A small helical binder has a mixed surface to match at this site on the phospholipase D-like domain-containing protein from Burkholderiales: aromatic rings lie among charged and hydroxyl-bearing side chains, and covering the former risks burying the latter without partners. Nothing here was measured; the structures were computed, and every verdict on binding was inferred from them.

The target sequence: MSTFIWNQPKTGEHGHFAAISRELIDAHIISMCSGHLKFGGVKAIGDELKKAVDRGARVIFYSNDKHTERDAAEALAKLGVEHIVVDHSRAYLHTKLYCFEAGDRYSAIVGSANITKAALTSNEELSYVVDGIKGDPQHRQLAAYPAYLDHRCRQDQAPRIDKNGNPIPLVYR

The starting minibinder: MSRHEEIQPLRYDLLSAEDKLENVNKAGGSAANRARRAELLARIRSLSSQLRALGQGRWVDQALADFARENR

A model of the two together, with the target as the first chain:
Amino acid sequence: MSTFIWNQPKTGEHGHFAAISRELIDAHIISMCSGHLKFGGVKAIGDELKKAVDRGARVIFYSNDKHTERDAAEALAKLGVEHIVVDHSRAYLHTKLYCFEAGDRYSAIVGSANITKAALTSNEELSYVVDGIKGDPQHRQLAAYPAYLDHRCRQDQAPRIDKNGNPIPLVYR
Amino acid sequence: MSRHEEIQPLRYDLLSAEDKLENVNKAGGSAANRARRAELLARIRSLSSQLRALGQGRWVDQALADFARENR
């Protein structure tokens, strides 16, 4: 059921934290594109991300190097989540798109909210949630963008640095 | 109401209170900000107690530790 969501402090219902957490529970393919990526955002959904990885889901994050906190990238790495960090000087990634596939269905959340604690909870944020059957016309149109993004981000990938200052090898997919 | 349906709103409220507390901590030491800070701390303690009662002690411990790390 396609619908709009926004952060609702009184109920928590239909907010970004709830919507993303719900989608993470059953998905076997998870693609998270967020221009800004902060430690508090990753940790807010960290339980769900870990459970997804533990059950064998394919989880990938995309963010740009200008707005990715080191601690956020480290937290994703500790969870075993693939993370592509794009060099902002080549193409400025600012997309907020979260795509999920579970069984024969897909869903996506697109709008204003990055993966930050503020955007998931306290900020005024608005997104649209779409869902349907995998391979339907809407899904085919939507899926073209994550496919394009994955290809482009891997071409424009910024060097990643571990906690010791050493380059982290690029993940080829 | 399922256990999940009880837990998620409380987790949301705790994370939101932490975010608001971070903003108050950055805003300075006025009397209004000190009162707001005290209110948010009390709210976080109350939400933490409710979540622990629902078996979420590990999650609470981690959320509080993450907040402390983020605001060090």

The binder met the target with its first and third helices. Each round mutated the baseline, meaning the best design up to that point.

Round 1 combined P9A and K20S in the first helix with Q62V in the third. The original residues only grazed target Thr11, Ser122 and Lys43, respectively. Of the two designs, the baseline was by far the better predicted binder. The variant could not be placed reliably on the target, a result that such marginal contacts did not explain.

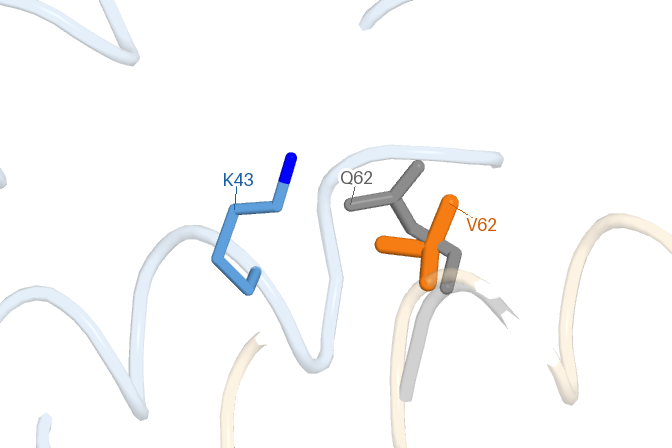
Q62V beside target Lys43, with the old side chain in gray, the new one in orange and target residues in blue. In every panel, a dashed line is a polar contact in that particular model; a bond that most other predictions lack is treated as absent in the text.

Round 2 made E22S, at a first-helix glutamate with no lasting target contact. The change seemed to help predicted binding and became the baseline. Serine did not engage the target either, although binder Tyr12 now rested against target Thr11. Any benefit was presumably indirect.

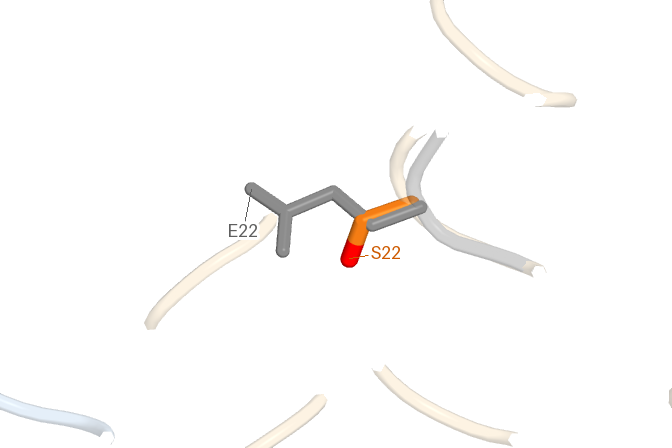
E22S, with no target residue near enough to draw.

Round 3 paired D19Q with D66N. Binder Asp19 lay against target Lys117 and Ala118 and hydrogen-bonded to Ser122; in the third helix, Asp66 lay on target Phe39 and formed a salt bridge with Lys43. The variant's predicted affinity trailed the baseline's badly. Gln19 bonded to the target's Ala118 backbone instead, Asn66 lost the salt bridge, and binder Ser16 lost its hydrogen bonds to Ser122. The longer glutamine may have disturbed that polar cluster, though either mutation could have contributed.

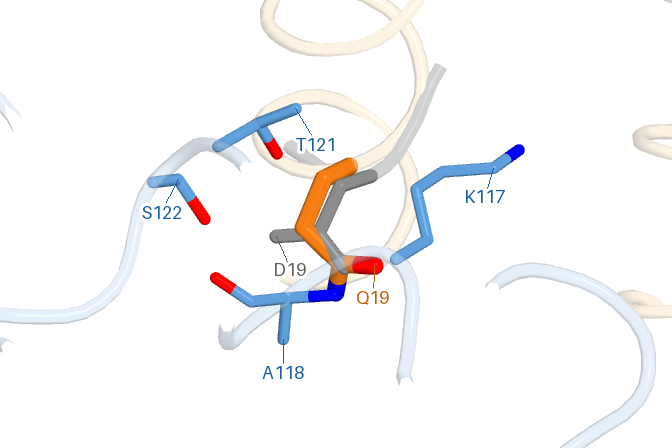
D19Q among target Lys117, Ala118, Thr121 and Ser122.

Round 4 tried E18Q, at a first-helix glutamate salt-bridged to target Lys117. Frankly, the mutant looked like a wash in the prediction, and the baseline stayed. Glutamine hydrogen-bonded to the same lysine, suggesting that a neutral polar partner sufficed.

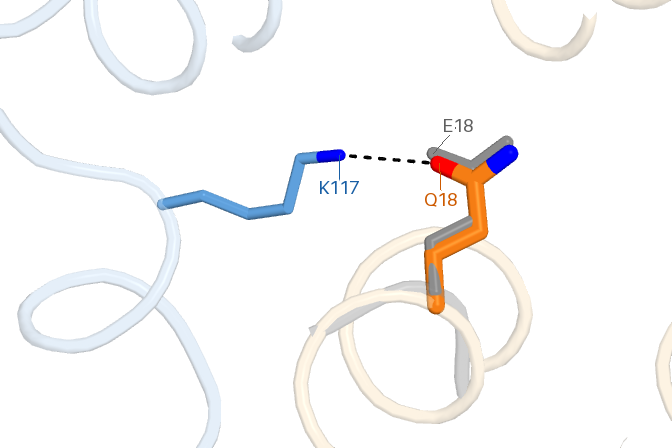
E18Q beside target Lys117.

Round 5 brought Y12F and R69H. In the first helix, Tyr12 contacted target Thr11, Gly12, Phe17 and Thr121 and hydrogen-bonded to the backbone at Gln8 and Thr121. In the third, Arg69 lay on target Phe39 and paired with Asp71 and Glu74, but sat near the like-charged Lys78. Next to the baseline, this variant was predicted to bind better, and both mutations were carried forward. Phe12 stayed against Phe17 and Thr121, while His69 kept Phe39 and hydrogen-bonded to Asp71. The tyrosine hydroxyl appeared dispensable, and histidine may have relieved repulsion, but the credit could not be divided.

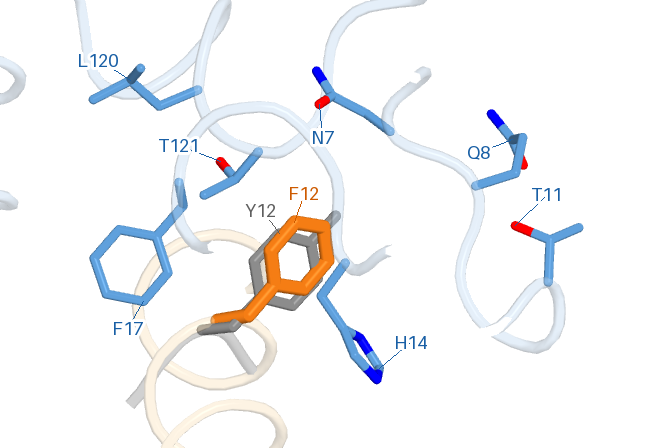
Y12F amid target residues including Gln8, Thr11, Phe17 and Thr121.

Round 6 introduced H4R, F12M and D19N. Binder His4 brushed target Ile25, Phe12 sat on Phe17 and Thr121, and Asp19 bonded to Ser122. Neither design emerged as the better predicted binder, so the baseline stood. Arg4 reached target Ile25 and the Ala18 backbone but approached the positive Arg22. Met12 kept the ring's contacts and added Asn7, and Asn19 retained the Ser122 bond. Preserving those interactions probably mattered, although opposing effects could have cancelled.

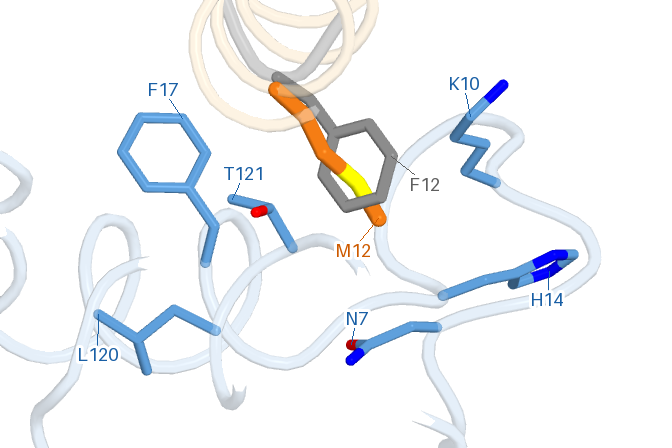
F12M near target Asn7, Phe17 and Thr121.

Round 7 made D19G alone, removing the side chain that lay against target Lys117 and Ala118 and bonded to Ser122. The change seemed to hurt predicted binding severely. Glycine scarcely reached Lys117, and binder Ser16 again lost its bonds to Ser122. Binder residues 16 and 19 apparently worked together, though glycine may also have loosened the helix.

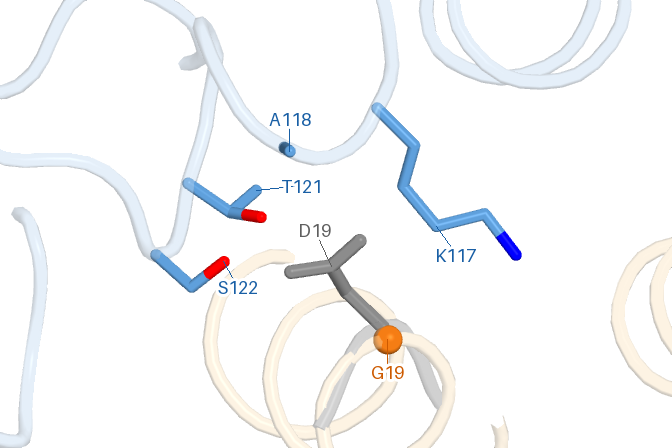
D19G facing target Lys117, Ala118, Thr121 and Ser122.

Round 8 combined P9A, S16M and D66H. Binder Pro9 had no persistent contact, Ser16 hydrogen-bonded to target Ser122, and Asp66 rested on Phe39 and Lys43. The computed affinity fell far below the baseline's. Ala9 remained unengaged, Met16 lay across Thr121 and Ser122 without hydrogen bonding, and His66 kept only Phe39. Losing the serine hydroxyl was a plausible cause, but it was not tested alone.

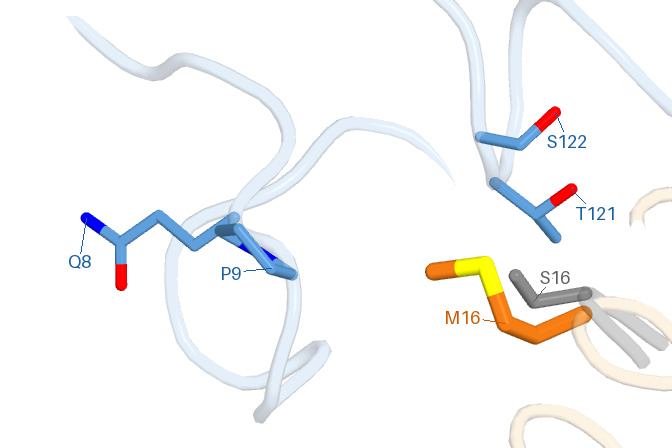
S16M near target Gln8, Pro9, Thr121 and Ser122.

Round 9 joined Q8L and P9S with E18Q, all in the first helix. Binder Gln8 skimmed target Phe17, Ala18 and Ser21, Pro9 was unengaged, and Glu18 paired with Lys117. This mutant looked like a predicted improvement and became the baseline. Leu8 made only light contact, Ser9 hydrogen-bonded to target Lys10, Gln18 bonded to Lys117, and binder Glu5 gained a salt bridge to target Arg22. Since E18Q had been neutral earlier, the gain likely came from the other mutations, perhaps because replacing proline let the helix settle differently.

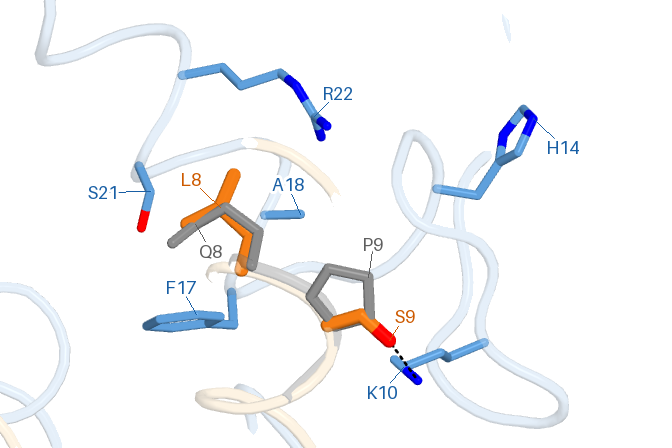
Q8L and P9S near target Lys10, Phe17, Ser21 and Arg22.

Round 10 tried S16T, H69N and E70S. Binder Ser16 bonded to target Ser122 and His69 to Asp71. His69 and Glu70 both lay on target Phe39, and Glu70 also bonded to the Gly40 backbone and salt-bridged Lys117. Compared with the baseline, the variant was expected to bind far worse. Thr16 touched Ser122 without bonding despite its hydroxyl, Asn69 disengaged, and Ser70 hardly reached Phe39. Both helices lost interactions, so no single mutation could be blamed.

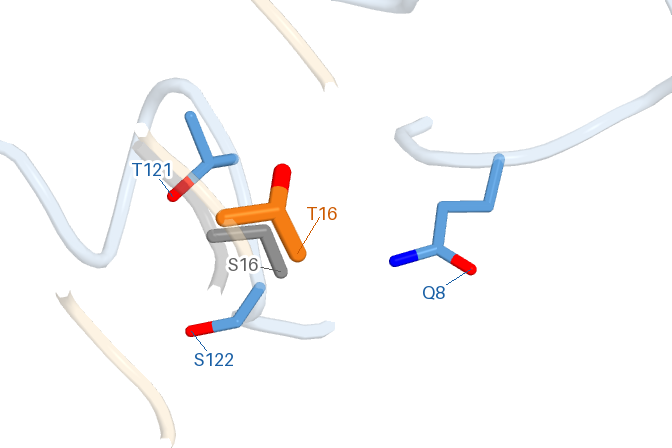
S16T near target Gln8, Thr121 and Ser122.

Round 11 made L8R, F12W and E70D. Binder Leu8 grazed target Phe17, Ser21 and Arg22; Phe12 lay against Lys10, Phe17 and Thr121; and Glu70 spanned Phe39, Gly40 and Lys117. Of the two designs, the baseline was the better modelled binder. Trp12 touched more of the target, and Arg8 paired with target Glu13, but it also neared Arg22, whose bridge to binder Glu5 vanished. Asp70 lost Gly40 and Lys117 and sat near target Glu69. Shorter reach and like-charge repulsion may have outweighed the added packing.

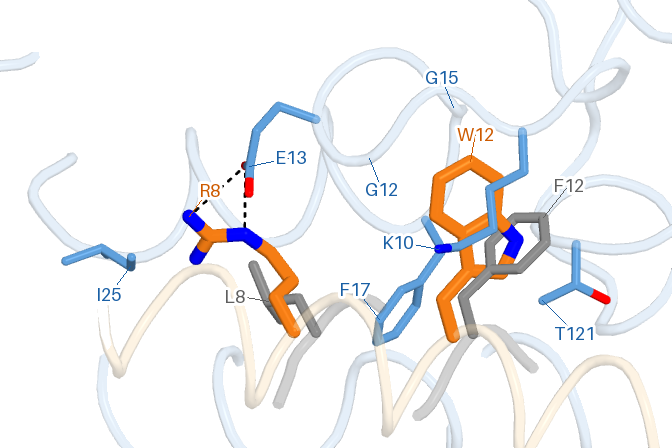
F12W and L8R among target residues including Lys10, Glu13, Phe17 and Thr121.

Round 12 combined S9N, Q62D and E70A. Binder Ser9 bonded to target Lys10, Gln62 brushed Lys43, and Glu70 engaged Phe39, Gly40 and Lys117. The changes seemed to hurt predicted binding. Asn9 lost the Lys10 bond, Asp62 found no stable partner, and Ala70 merely grazed Phe39. This again suggested a need for glutamate's length and charge, without isolating it.

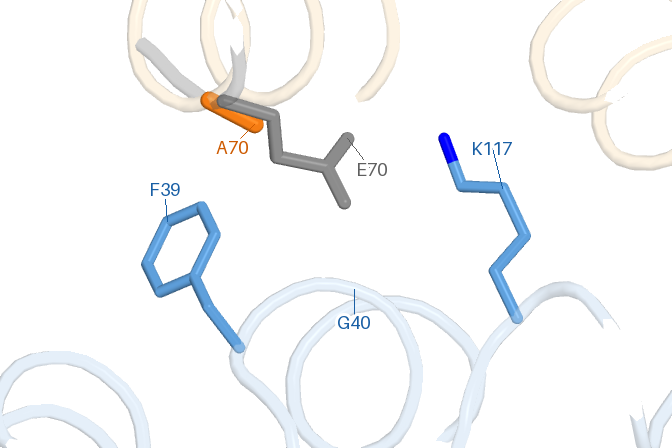
E70A facing target Phe39, Gly40 and Lys117.

Round 13 tested L15A, at a first-helix leucine nestled among target Phe17, Ala44 and Lys117. The predicted affinity trailed that of the baseline. Alanine only skimmed Lys117 and Thr121, and binder residues 9, 12 and 13 lost contact with target Lys10. Leucine probably both filled a hydrophobic space and positioned the helix.

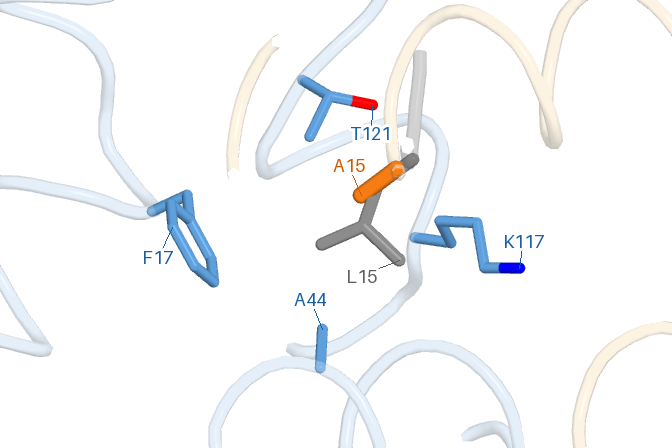
L15A among target Phe17, Ala44, Lys117 and Thr121.

Round 14 made F67Y, at a third-helix ring in glancing contact with target Lys117. The mutant looked like a computed tie and was not kept. Tyrosine touched the lysine just as lightly, its hydroxyl apparently finding nothing useful.

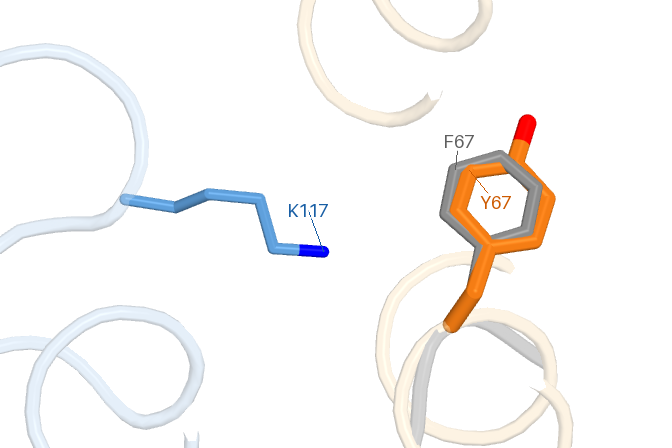
F67Y beside target Lys117.

Round 15 introduced E5Q, F12L and L15Q. Binder Glu5 paired with target Arg22 while lying near the like-charged Glu13, and Phe12 and Leu15 both pressed on target Phe17. Set against the baseline, the variant was predicted to bind far worse. No dependable binding arrangement emerged, so its contacts could not be read. Putting a polar amide in leucine's hydrophobic seat was one reasonable suspect.

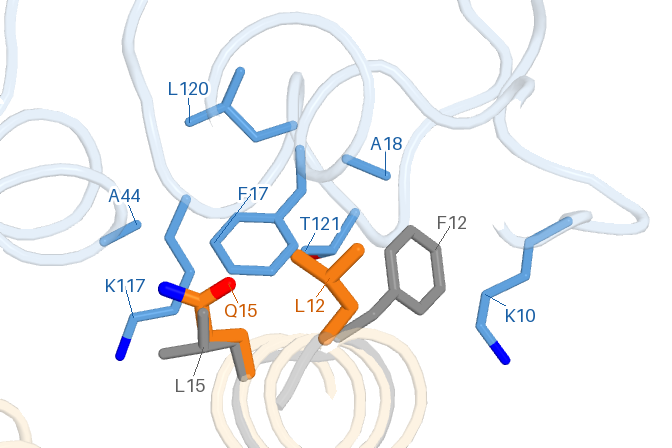
F12L and L15Q overlaid on the earlier design's pose, near target Lys10, Phe17, Ala44 and Lys117.

Round 16 tried F12H, at the ring contacting target Lys10, Phe17 and Thr121. Neither design was the better predicted binder, and the baseline remained. Histidine kept Phe17 and Thr121, while binder residues 9, 12 and 13 all let go of Lys10. That lysine therefore seemed optional, implying that the cost of L15A came mainly from lost packing.

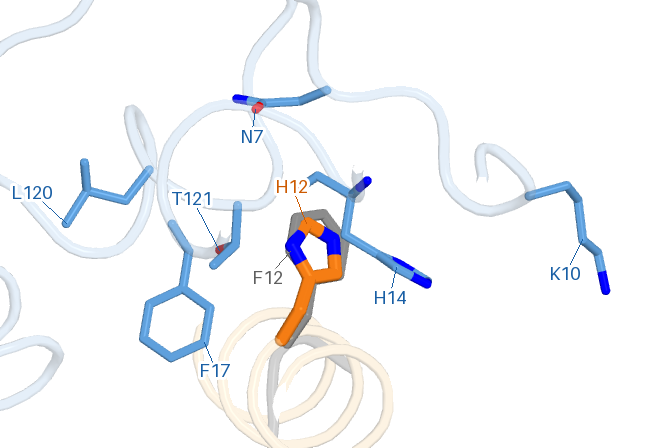
F12H near target Lys10, Phe17 and Thr121.

The best design overall came from round 9 and carried Q8L, P9S, Y12F, E18Q, E22S and R69H. It was predicted to bind far better than the start, with a confidently modelled interface.

Its sequence: MSRHEEILSLRFDLLSAQDKLSNVNKAGGSAANRARRAELLARIRSLSSQLRALGQGRWVDQALADFAHENR

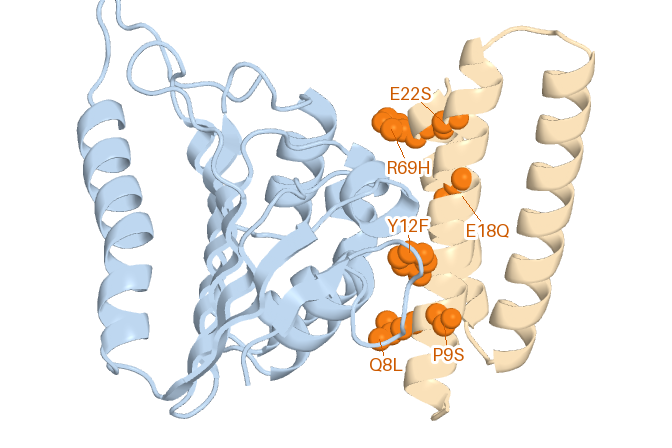
The final complex, with the target pale blue, the binder pale orange and side chains that differ from the start as orange spheres.

The predictions favored a hydrophobic core flanked by precisely placed polar groups. Over target Phe17, they favored leucine at binder position 15 and phenylalanine at 12, where histidine served about equally and methionine appeared tolerable. At target Ser122, they favored Ser16 with a short polar side chain at 19, aspartate or possibly asparagine; every variant modelled without the Ser16 hydrogen bonds fared far worse. Target Lys117 accepted either glutamate or glutamine at binder position 18.

Around target Phe39, the favored binder residues were Asp66 toward Lys43, His69 toward Asp71, and Glu70 reaching Gly40 and Lys117, although that evidence came from combined mutations. The predictions argued against shrinking Leu15, stripping the side chain from position 19 and, less directly, enlarging Ser16, shortening Glu70 or placing positive charge beside target Arg22.